The target is a Lactobacillus protein containing a HicB-like antitoxin domain, with this sequence: MKKDLTYYMNLNYPTEFQKIVENDGETYYRVTIPKLPGLIAYGDTIDEGLVELEEAKKAWFSSCIRRNVKIPEPVQ

The starting binder is an antibody Fv: VH: QVQLVQSGAEVKKPGASVKVSCKASGYFFADYFYHWVRQAPGQGLEWMGYIFPYNGDTKYNEKFKGKATMTSDTSASTAYMELSSLRSDDTAVYYCARSVYGFGELDYWGQGTTVTVSS VL: DIVMTQSPSTLSASVGDRVTITCKASQSIDKFIAWYQQKPGKAPKLLISDEFKQASGVPSRFSGSGSGTEFTLTISSLQPDDFATYFCQQTYNEVYTFGQGTKLEIK

This is the structural model for those sequences.
Amino acid sequence: MKKDLTYYMNLNYPTEFQKIVENDGETYYRVTIPKLPGLIAYGDTIDEGLVELEEAKKAWFSSCIRRNVKIPEPVQ
Amino acid sequence: QVQLVQSGAEVKKPGASVKVSCKASGYFFADYFYHWVRQAPGQGLEWMGYIFPYNGDTKYNEKFKGKATMTSDTSASTAYMELSSLRSDDTAVYYCARSVYGFGELDYWGQGTTVTVSS
Amino acid sequence: DIVMTQSPSTLSASVGDRVTITCKASQSIDKFIAWYQQKPGKAPKLLISDEFKQASGVPSRFSGSGSGTEFTLTISSLQPDDFATYFCQQTYNEVYTFGQGTKLEIK
């Protein structure tokens, strides 16, 4: 099976969420994938953060494939 | 406000070591890659390597392997680079810079640390 | 290592001029190139990121173009603040080499 963008987008990467509360009471979410270093998204809601994360994943995987850079895969 | 603040200038003798610090503020330190770039007097820019504090991964330009050691302290939001066995041709300004990914695209830079090696 | 060769090494120009700086890569780097501006005594500043995206806060007069092995930074109308040294950098693969620089001087 060829490992293209579709292949990586369908992998289940463990995802971490962190609620950030600023001193003024403003809240937002930080969303990361530990296996994919530096892939970070933010959103005012969890759903917005997940949408932003999907776009970041598409950009990063496409970039790695075009560079022939190994993409870490999650543990099955 | 994203900011990288480096330690002050150093004057060293040949054979000594120096450790340069790069303190980050305004963002989550461990989520980014910290690159080191050297600029000898009157010369261009030379990529030395990076560290990713989240997991401690490092990559070195082979030219600097054994010369430079890159470390970090997440509790202090600080990246470090140590240069060993200093020679006069190690005289340069050393910059730390940040990237979102481990590629060379460097969006924020420290002010630079001048290291002078002279007898 | 991928060698990045900039031309010209020095460029003299006047306020209002359109200038171009060229960078050639020793192998294909797709569109994975960045451009930096450096003023004397200061750290480099990112102008153009991968695939010719303009960095935050950078004036629209700065643009990048190219593909494969040949790339151009264009300044459409020079301002006094633009006289500096410019570097390209390949961001395709490590070692992330820089071009040797182009000094843009006031005529």

The site has two parts. VH covers a strand surface bearing target Ile20, Arg30, Ile40 and Tyr42, along with loop residues Pro34, Pro37 and Gly38. Beside this lies a helix, where VH CDR3 meets target Trp60 and Arg67, and VL surrounds target Arg66 and Arg67 with acidic and aromatic side chains.

Binder residues are marked VH or VL, and unmarked residues belong to the target. Numbering runs sequentially along each chain. All structures and binding outcomes here are computed estimates, untested by experiment.

## Trial 1: VL K31F

VL Lys31, in CDR1, only grazes Arg66. When K31F is evaluated against the starting design, our first working design, the predicted effect on binding is neutral. The phenylalanine rests against Arg66, but VL Glu51 loses its salt bridge to that arginine, so the changes may cancel. The edit is not kept.

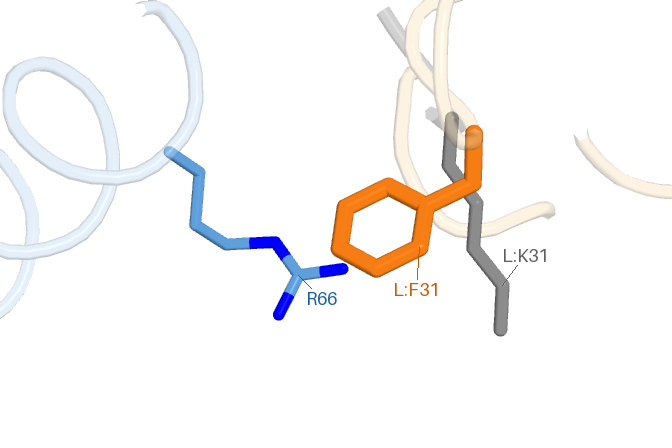
VL K31F beside target Arg66, with the old side chain in gray, the new one in orange and the target in blue. Only one of the repeated predictions is pictured each time, with dashes for its possible hydrogen bonds; only those that persist from model to model count as bonds in the text.

## Trial 2: VH F103L and VL F32P

VH Phe103 lies against Arg67, and VL Phe32 against both Arg66 and Arg67. With F103L and F32P, predicted binding falls sharply. The model cannot place this variant reliably, so its contacts are unknown. Removing two rings from the arginines is a plausible cause, and proline may also distort the loop, but the effects cannot be separated.

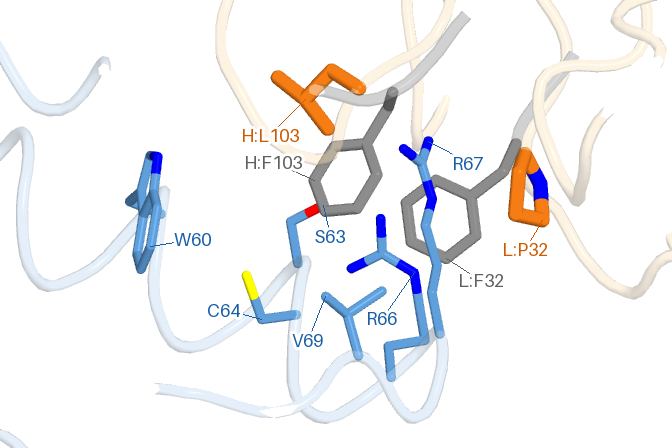
VH F103L and VL F32P with target Trp60, Ser63, Cys64, Arg66, Arg67 and Val69.

## Trial 3: VH F28I

VH Phe28, in CDR1, spans Ile20, Arg30 and Tyr42 on the strands. The F28I variant is predicted to be a better binder than the working design. Isoleucine keeps only the Tyr42 contact, while VH Asp31 gains packing against Arg30. A smaller, branched side chain may let the loop settle more comfortably, though the contacts alone do not explain the gain. F28I joins the working design.

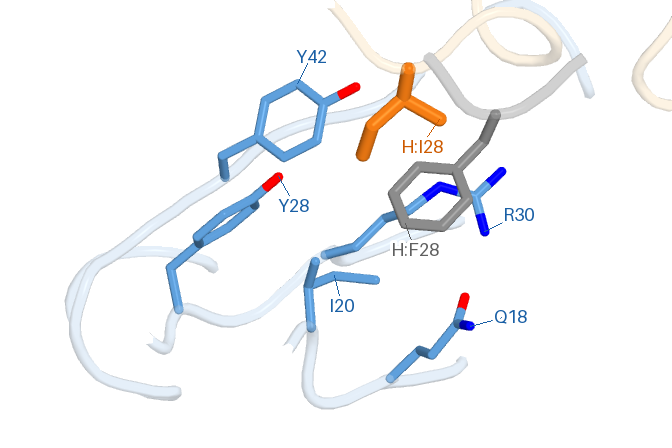
VH F28I with target Gln18, Ile20, Tyr28, Arg30 and Tyr42.

## Trial 4: VH F33D and VH Y54K

VH Phe33 sits against Gly38, while VH Tyr54 brushes Arg30, Thr32 and Ile40. The binder bearing F33D and Y54K is expected to engage the target far less tightly than the working design. No dependable pose emerges. Charged groups are costly to bury, and the lysine may be repelled by Arg30, so either edit could be responsible.

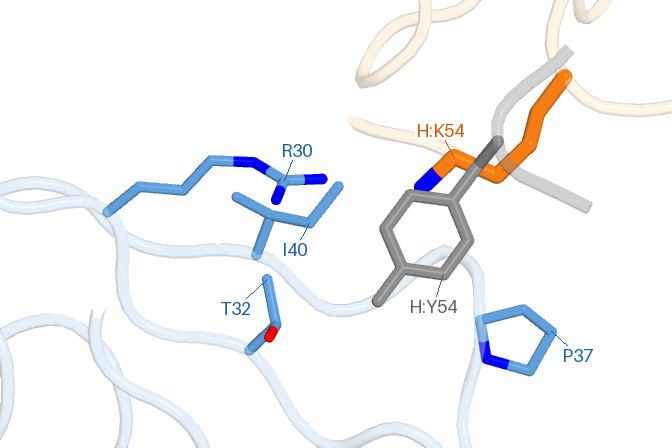
VH Y54K with target Arg30, Thr32, Pro37 and Ile40.

## Trial 5: VH N55R and VH F103K

VH Asn55 makes glancing contact with Pro37, and VH Phe103 leans on Arg67. The computed outcome of N55R with F103K is a large loss of binding. Again the binder's placement is uncertain. A lysine beside Arg67 would plausibly replace packing with repulsion, although the new arginine may also contribute.

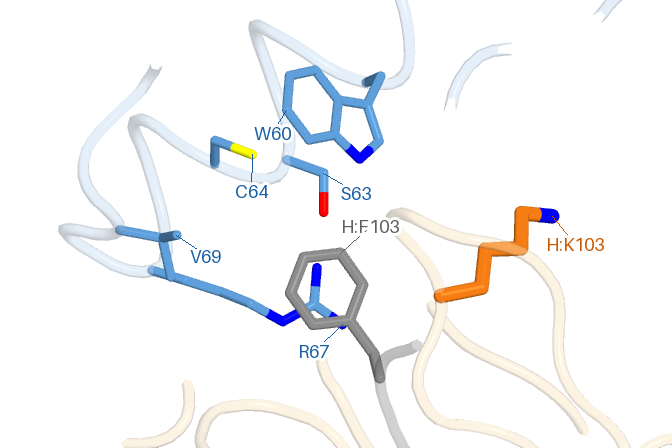
VH F103K, with the variant laid onto the earlier design's pose, near target Trp60, Ser63, Cys64, Arg67 and Val69.

## Trial 6: VL Y92F

VL Tyr92, in CDR3, packs against Arg67 and hydrogen-bonds to it through the binder's backbone. Y92F leaves modeled engagement comparable to that of the working design. Phenylalanine preserves both contacts, which suggests that the hydroxyl adds little here. The working design retains tyrosine.

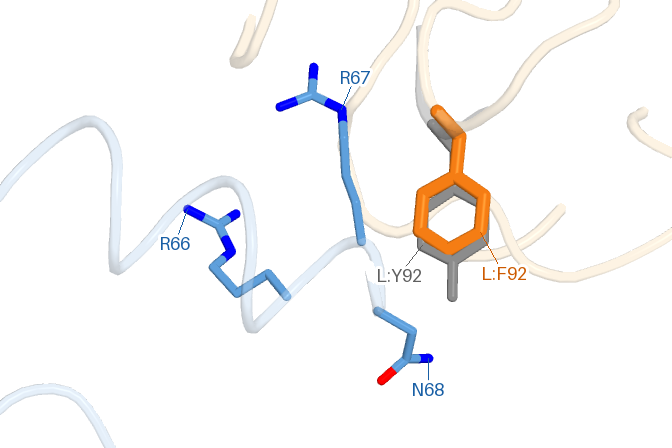
VL Y92F with target Arg66, Arg67 and Asn68.

## Trial 7: VH D31M

VH Asp31 forms a salt bridge with Arg30, hydrogen-bonds to Tyr42, and lies against Arg30 and Ile40. For D31M, the prediction is strongly unfavorable. Methionine merely rests on Tyr42. New packing appears elsewhere, with VH Phe52 on Ile40, VH Tyr54 on Thr32 and VH Phe103 on Ser63, but it apparently cannot replace the carboxylate's charge pairing and hydrogen bond.

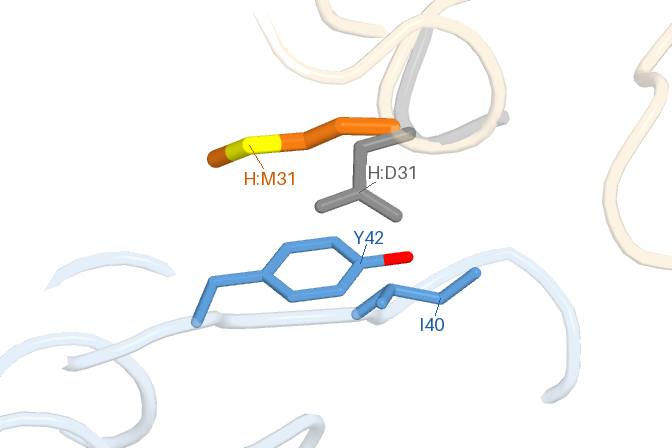
VH D31M, with the old binder laid onto the new pose, near target Ile40 and Tyr42.

## Trial 8: VH Y101W

VH Tyr101, in CDR3, touches Gly38 in the target loop and Trp60 in the helix. With Y101W, predicted binding goes up. Tryptophan keeps both contacts and also reaches Ala59, so its larger ring probably fills the space between loop and helix more fully.

Nearby, VH Ile28 gains packing on Arg30, VH Tyr54 on Thr32 and VH Phe103 on Ser63, while VH Asp31 loses its packing on Arg30 and VH Phe52 leaves Gly38. Y101W is carried forward.

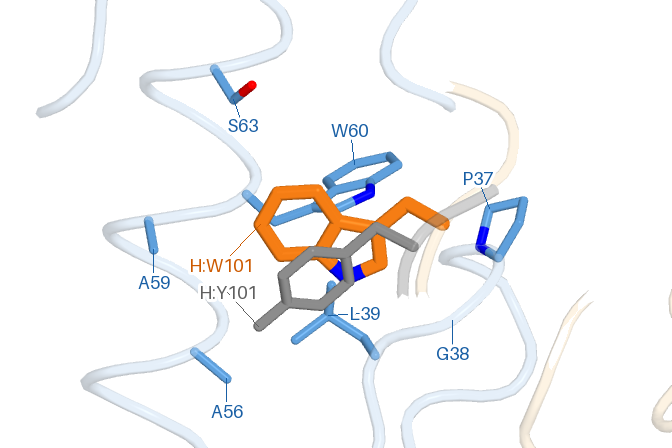
VH Y101W with target residues including Gly38, Ala56, Ala59 and Trp60.

## Trial 9: VL Y92Q

In the working design, VL Tyr92 lies along Arg67. The Y92Q variant looks like a far worse binder in the model. Glutamine still touches Arg67 and hydrogen-bonds to its backbone, but among other shifts, VH Trp101 loses Ala59 and VH Phe103 loses Ser63. Since phenylalanine is tolerated, the aromatic ring seems to be what matters at this position.

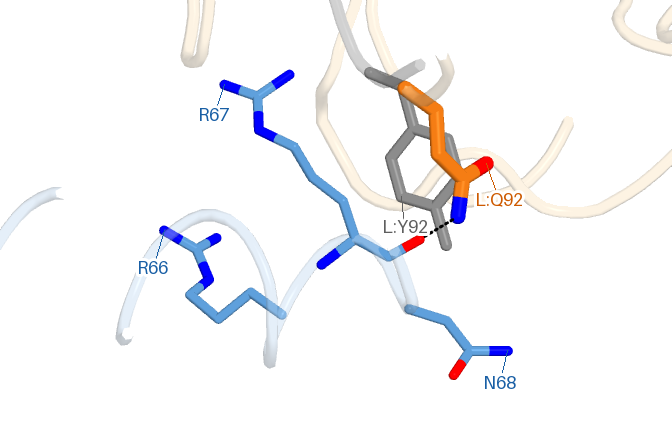
VL Y92Q with target Arg66, Arg67 and Asn68.

## Trial 10: VL D30K

VL Asp30, in CDR1, makes a salt bridge with Arg66. The binder bearing D30K is predicted to hold the target much less tightly than the working design, and it has no reliable pose. Reversing the charge likely turns attraction to Arg66 into repulsion.

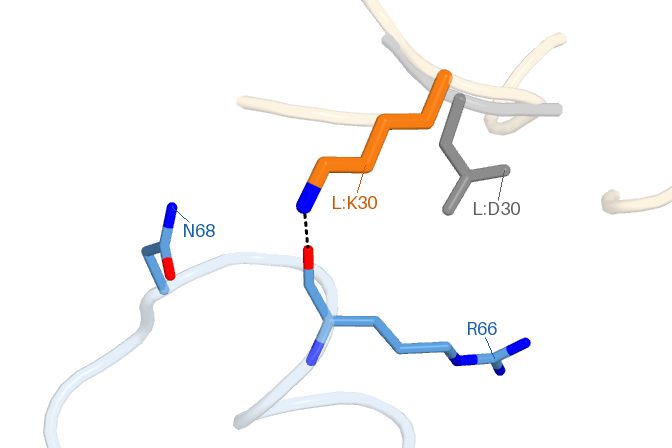
VL D30K with target Arg66 and Asn68.

## Trial 11: VH I28T and VH F52L

VH Ile28 contacts Arg30 and Tyr42, and VH Phe52, in CDR2, covers Pro37. The predicted outcome of I28T with F52L is a loss of binding. Threonine only skims Arg30 and Tyr42, whereas leucine stays on Pro37. VH Tyr54 also loses Pro34, and VH Phe33 gains Gly38. Reduced nonpolar packing is a reasonable explanation, but neither edit is tested alone.

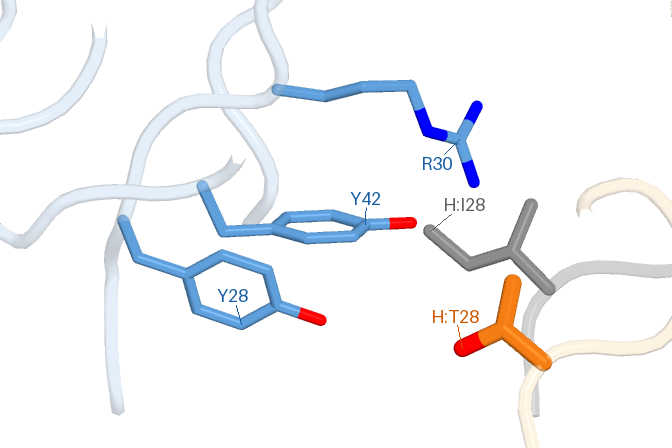
VH I28T with target Tyr28, Arg30 and Tyr42.

## Trial 12: VH F103L

VH Phe103 now nestles among Ser63, Cys64, Arg67 and Val69 at the end of the helix. F103L reduces modeled engagement relative to the working design. Leucine retains only Arg67, and several VH contacts with the strands and loop rearrange. It is hydrophobic too, but probably lacks the broad, flat face needed to cover this patch.

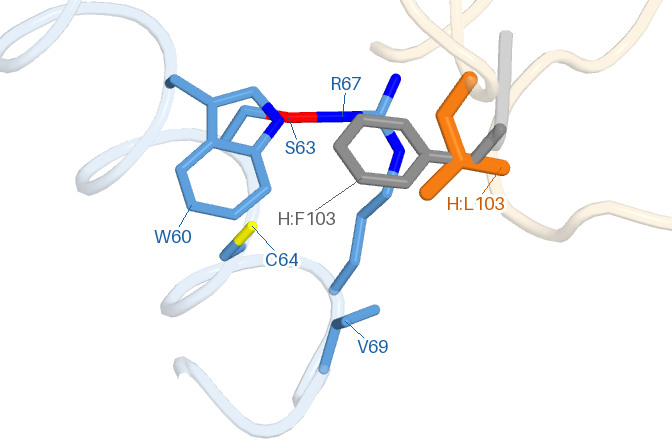
VH F103L with target Trp60, Ser63, Cys64, Arg67 and Val69.

## Trial 13: VL F32D

VL Phe32, in CDR1, presses against Arg66 and Arg67. The computed effect of F32D on binding is strongly unfavorable. Aspartate makes a salt bridge with Arg66 but gives up the packing on both arginines, and VH Tyr54 loses a hydrogen bond to Thr32. With acidic partners already around Arg66, another charge is probably worth less than the ring it replaces.

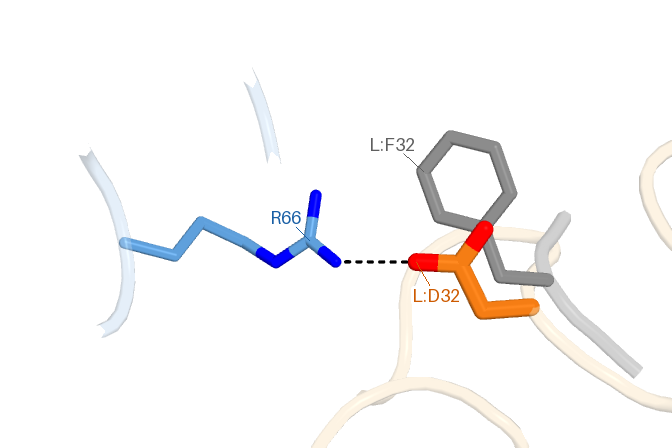
VL F32D, with the old binder laid onto the new pose, beside target Arg66.

## Trial 14: VL I33V and VL T91G

VL Ile33 has no consistent target contact, and VL Thr91 hydrogen-bonds through its backbone to Arg67. With I33V and T91G, predicted binding rises. Valine likewise makes no lasting contact, and glycine keeps the backbone bond. Elsewhere, VH Phe103 gains Trp60, and VL Tyr92 gains a hydrogen bond to the backbone of Arg66. Smaller side chains may give these neighbors room to settle, though neither edit can be credited alone. Both enter the working design.

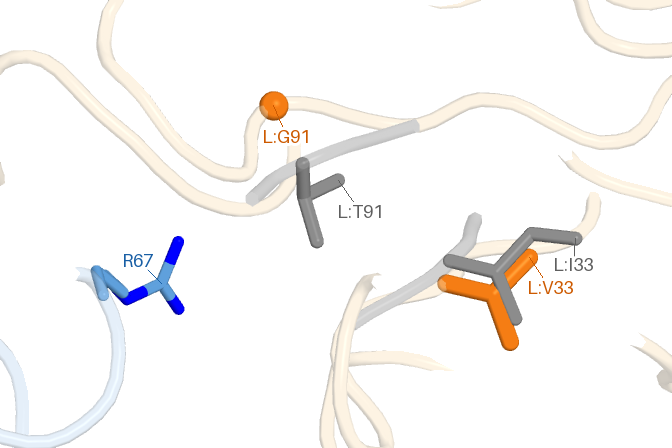
VL T91G and VL I33V with target Arg67.

## Trial 15: VL D30Y and VL F32W

VL Asp30 pairs with the charge of Arg66, while VL Phe32 lies across Arg66 and Arg67. The variant with D30Y and F32W is predicted to be a much poorer binder than the working design. It cannot be placed with confidence. Tyrosine cannot make the salt bridge and tryptophan may crowd the arginines, so either or both could explain the result.

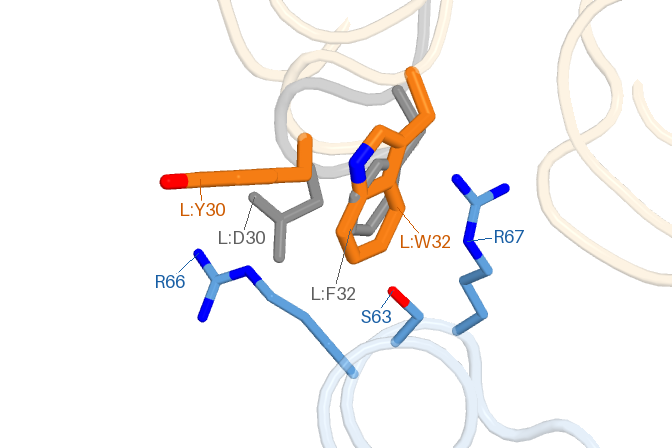
VL F32W and VL D30Y with target Ser63, Arg66 and Arg67.

## Trial 16: VH W101S

VH Trp101 packs against Gly38, Ala59 and Trp60 and hydrogen-bonds to the Gly38 backbone. The binder bearing W101S is expected to engage the target far more weakly than the working design. Serine makes no stable contact, VH Ile28 loses Tyr42, and VH Tyr54 loses Thr32. The order of tryptophan, then tyrosine, with serine failing to reach the target, suggests that this position needs aromatic bulk.

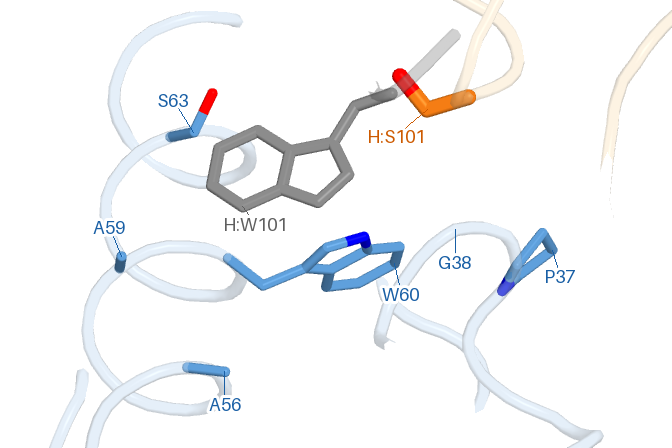
VH W101S with target Pro37, Gly38, Ala56, Ala59, Trp60 and Ser63.

## What the target wants

The best design overall carries VH F28I, VH Y101W, VL I33V and VL T91G. It is predicted to bind far better than the starting design, and its interface is modeled with confidence.

Its sequence is: VH: QVQLVQSGAEVKKPGASVKVSCKASGYIFADYFYHWVRQAPGQGLEWMGYIFPYNGDTKYNEKFKGKATMTSDTSASTAYMELSSLRSDDTAVYYCARSVWGFGELDYWGQGTTVTVSS VL: DIVMTQSPSTLSASVGDRVTITCKASQSIDKFVAWYQQKPGKAPKLLISDEFKQASGVPSRFSGSGSGTEFTLTISSLQPDDFATYFCQQGYNEVYTFGQGTKLEIK

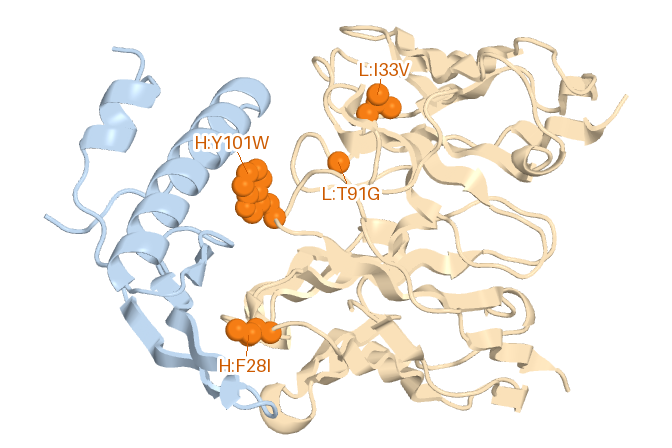
The whole final complex, with the target in pale blue, the binder in pale orange and the side chains that differ from the start as orange spheres.

The predictions favor giving the target's arginines both charge partners and packing surfaces. VH Asp31 pairs with Arg30, and VL Asp30 with Arg66. VL Glu51 and VL Asp50 add salt bridges to Arg66 and Arg67 respectively, though neither is varied. Aromatic rings are favored at VL 32 and VL 92, where they lie against the helix arginines, and either tyrosine or phenylalanine serves at VL 92.

In VH, the predictions favor tryptophan at position 101 between loop and helix, phenylalanine at 103 on the helix end, and a compact hydrophobe, isoleucine, at 28 over the strands. Rings at VH 33, 52 and 54 over the target loop, and the smaller residues at VL 33 and 91, also appear preferred, although that evidence comes only from paired edits.

The predictions disfavor placing positive charge near the arginines, removing their acidic partners, and replacing interface rings with small or polar side chains, even when the replacement makes a new hydrogen bond or salt bridge.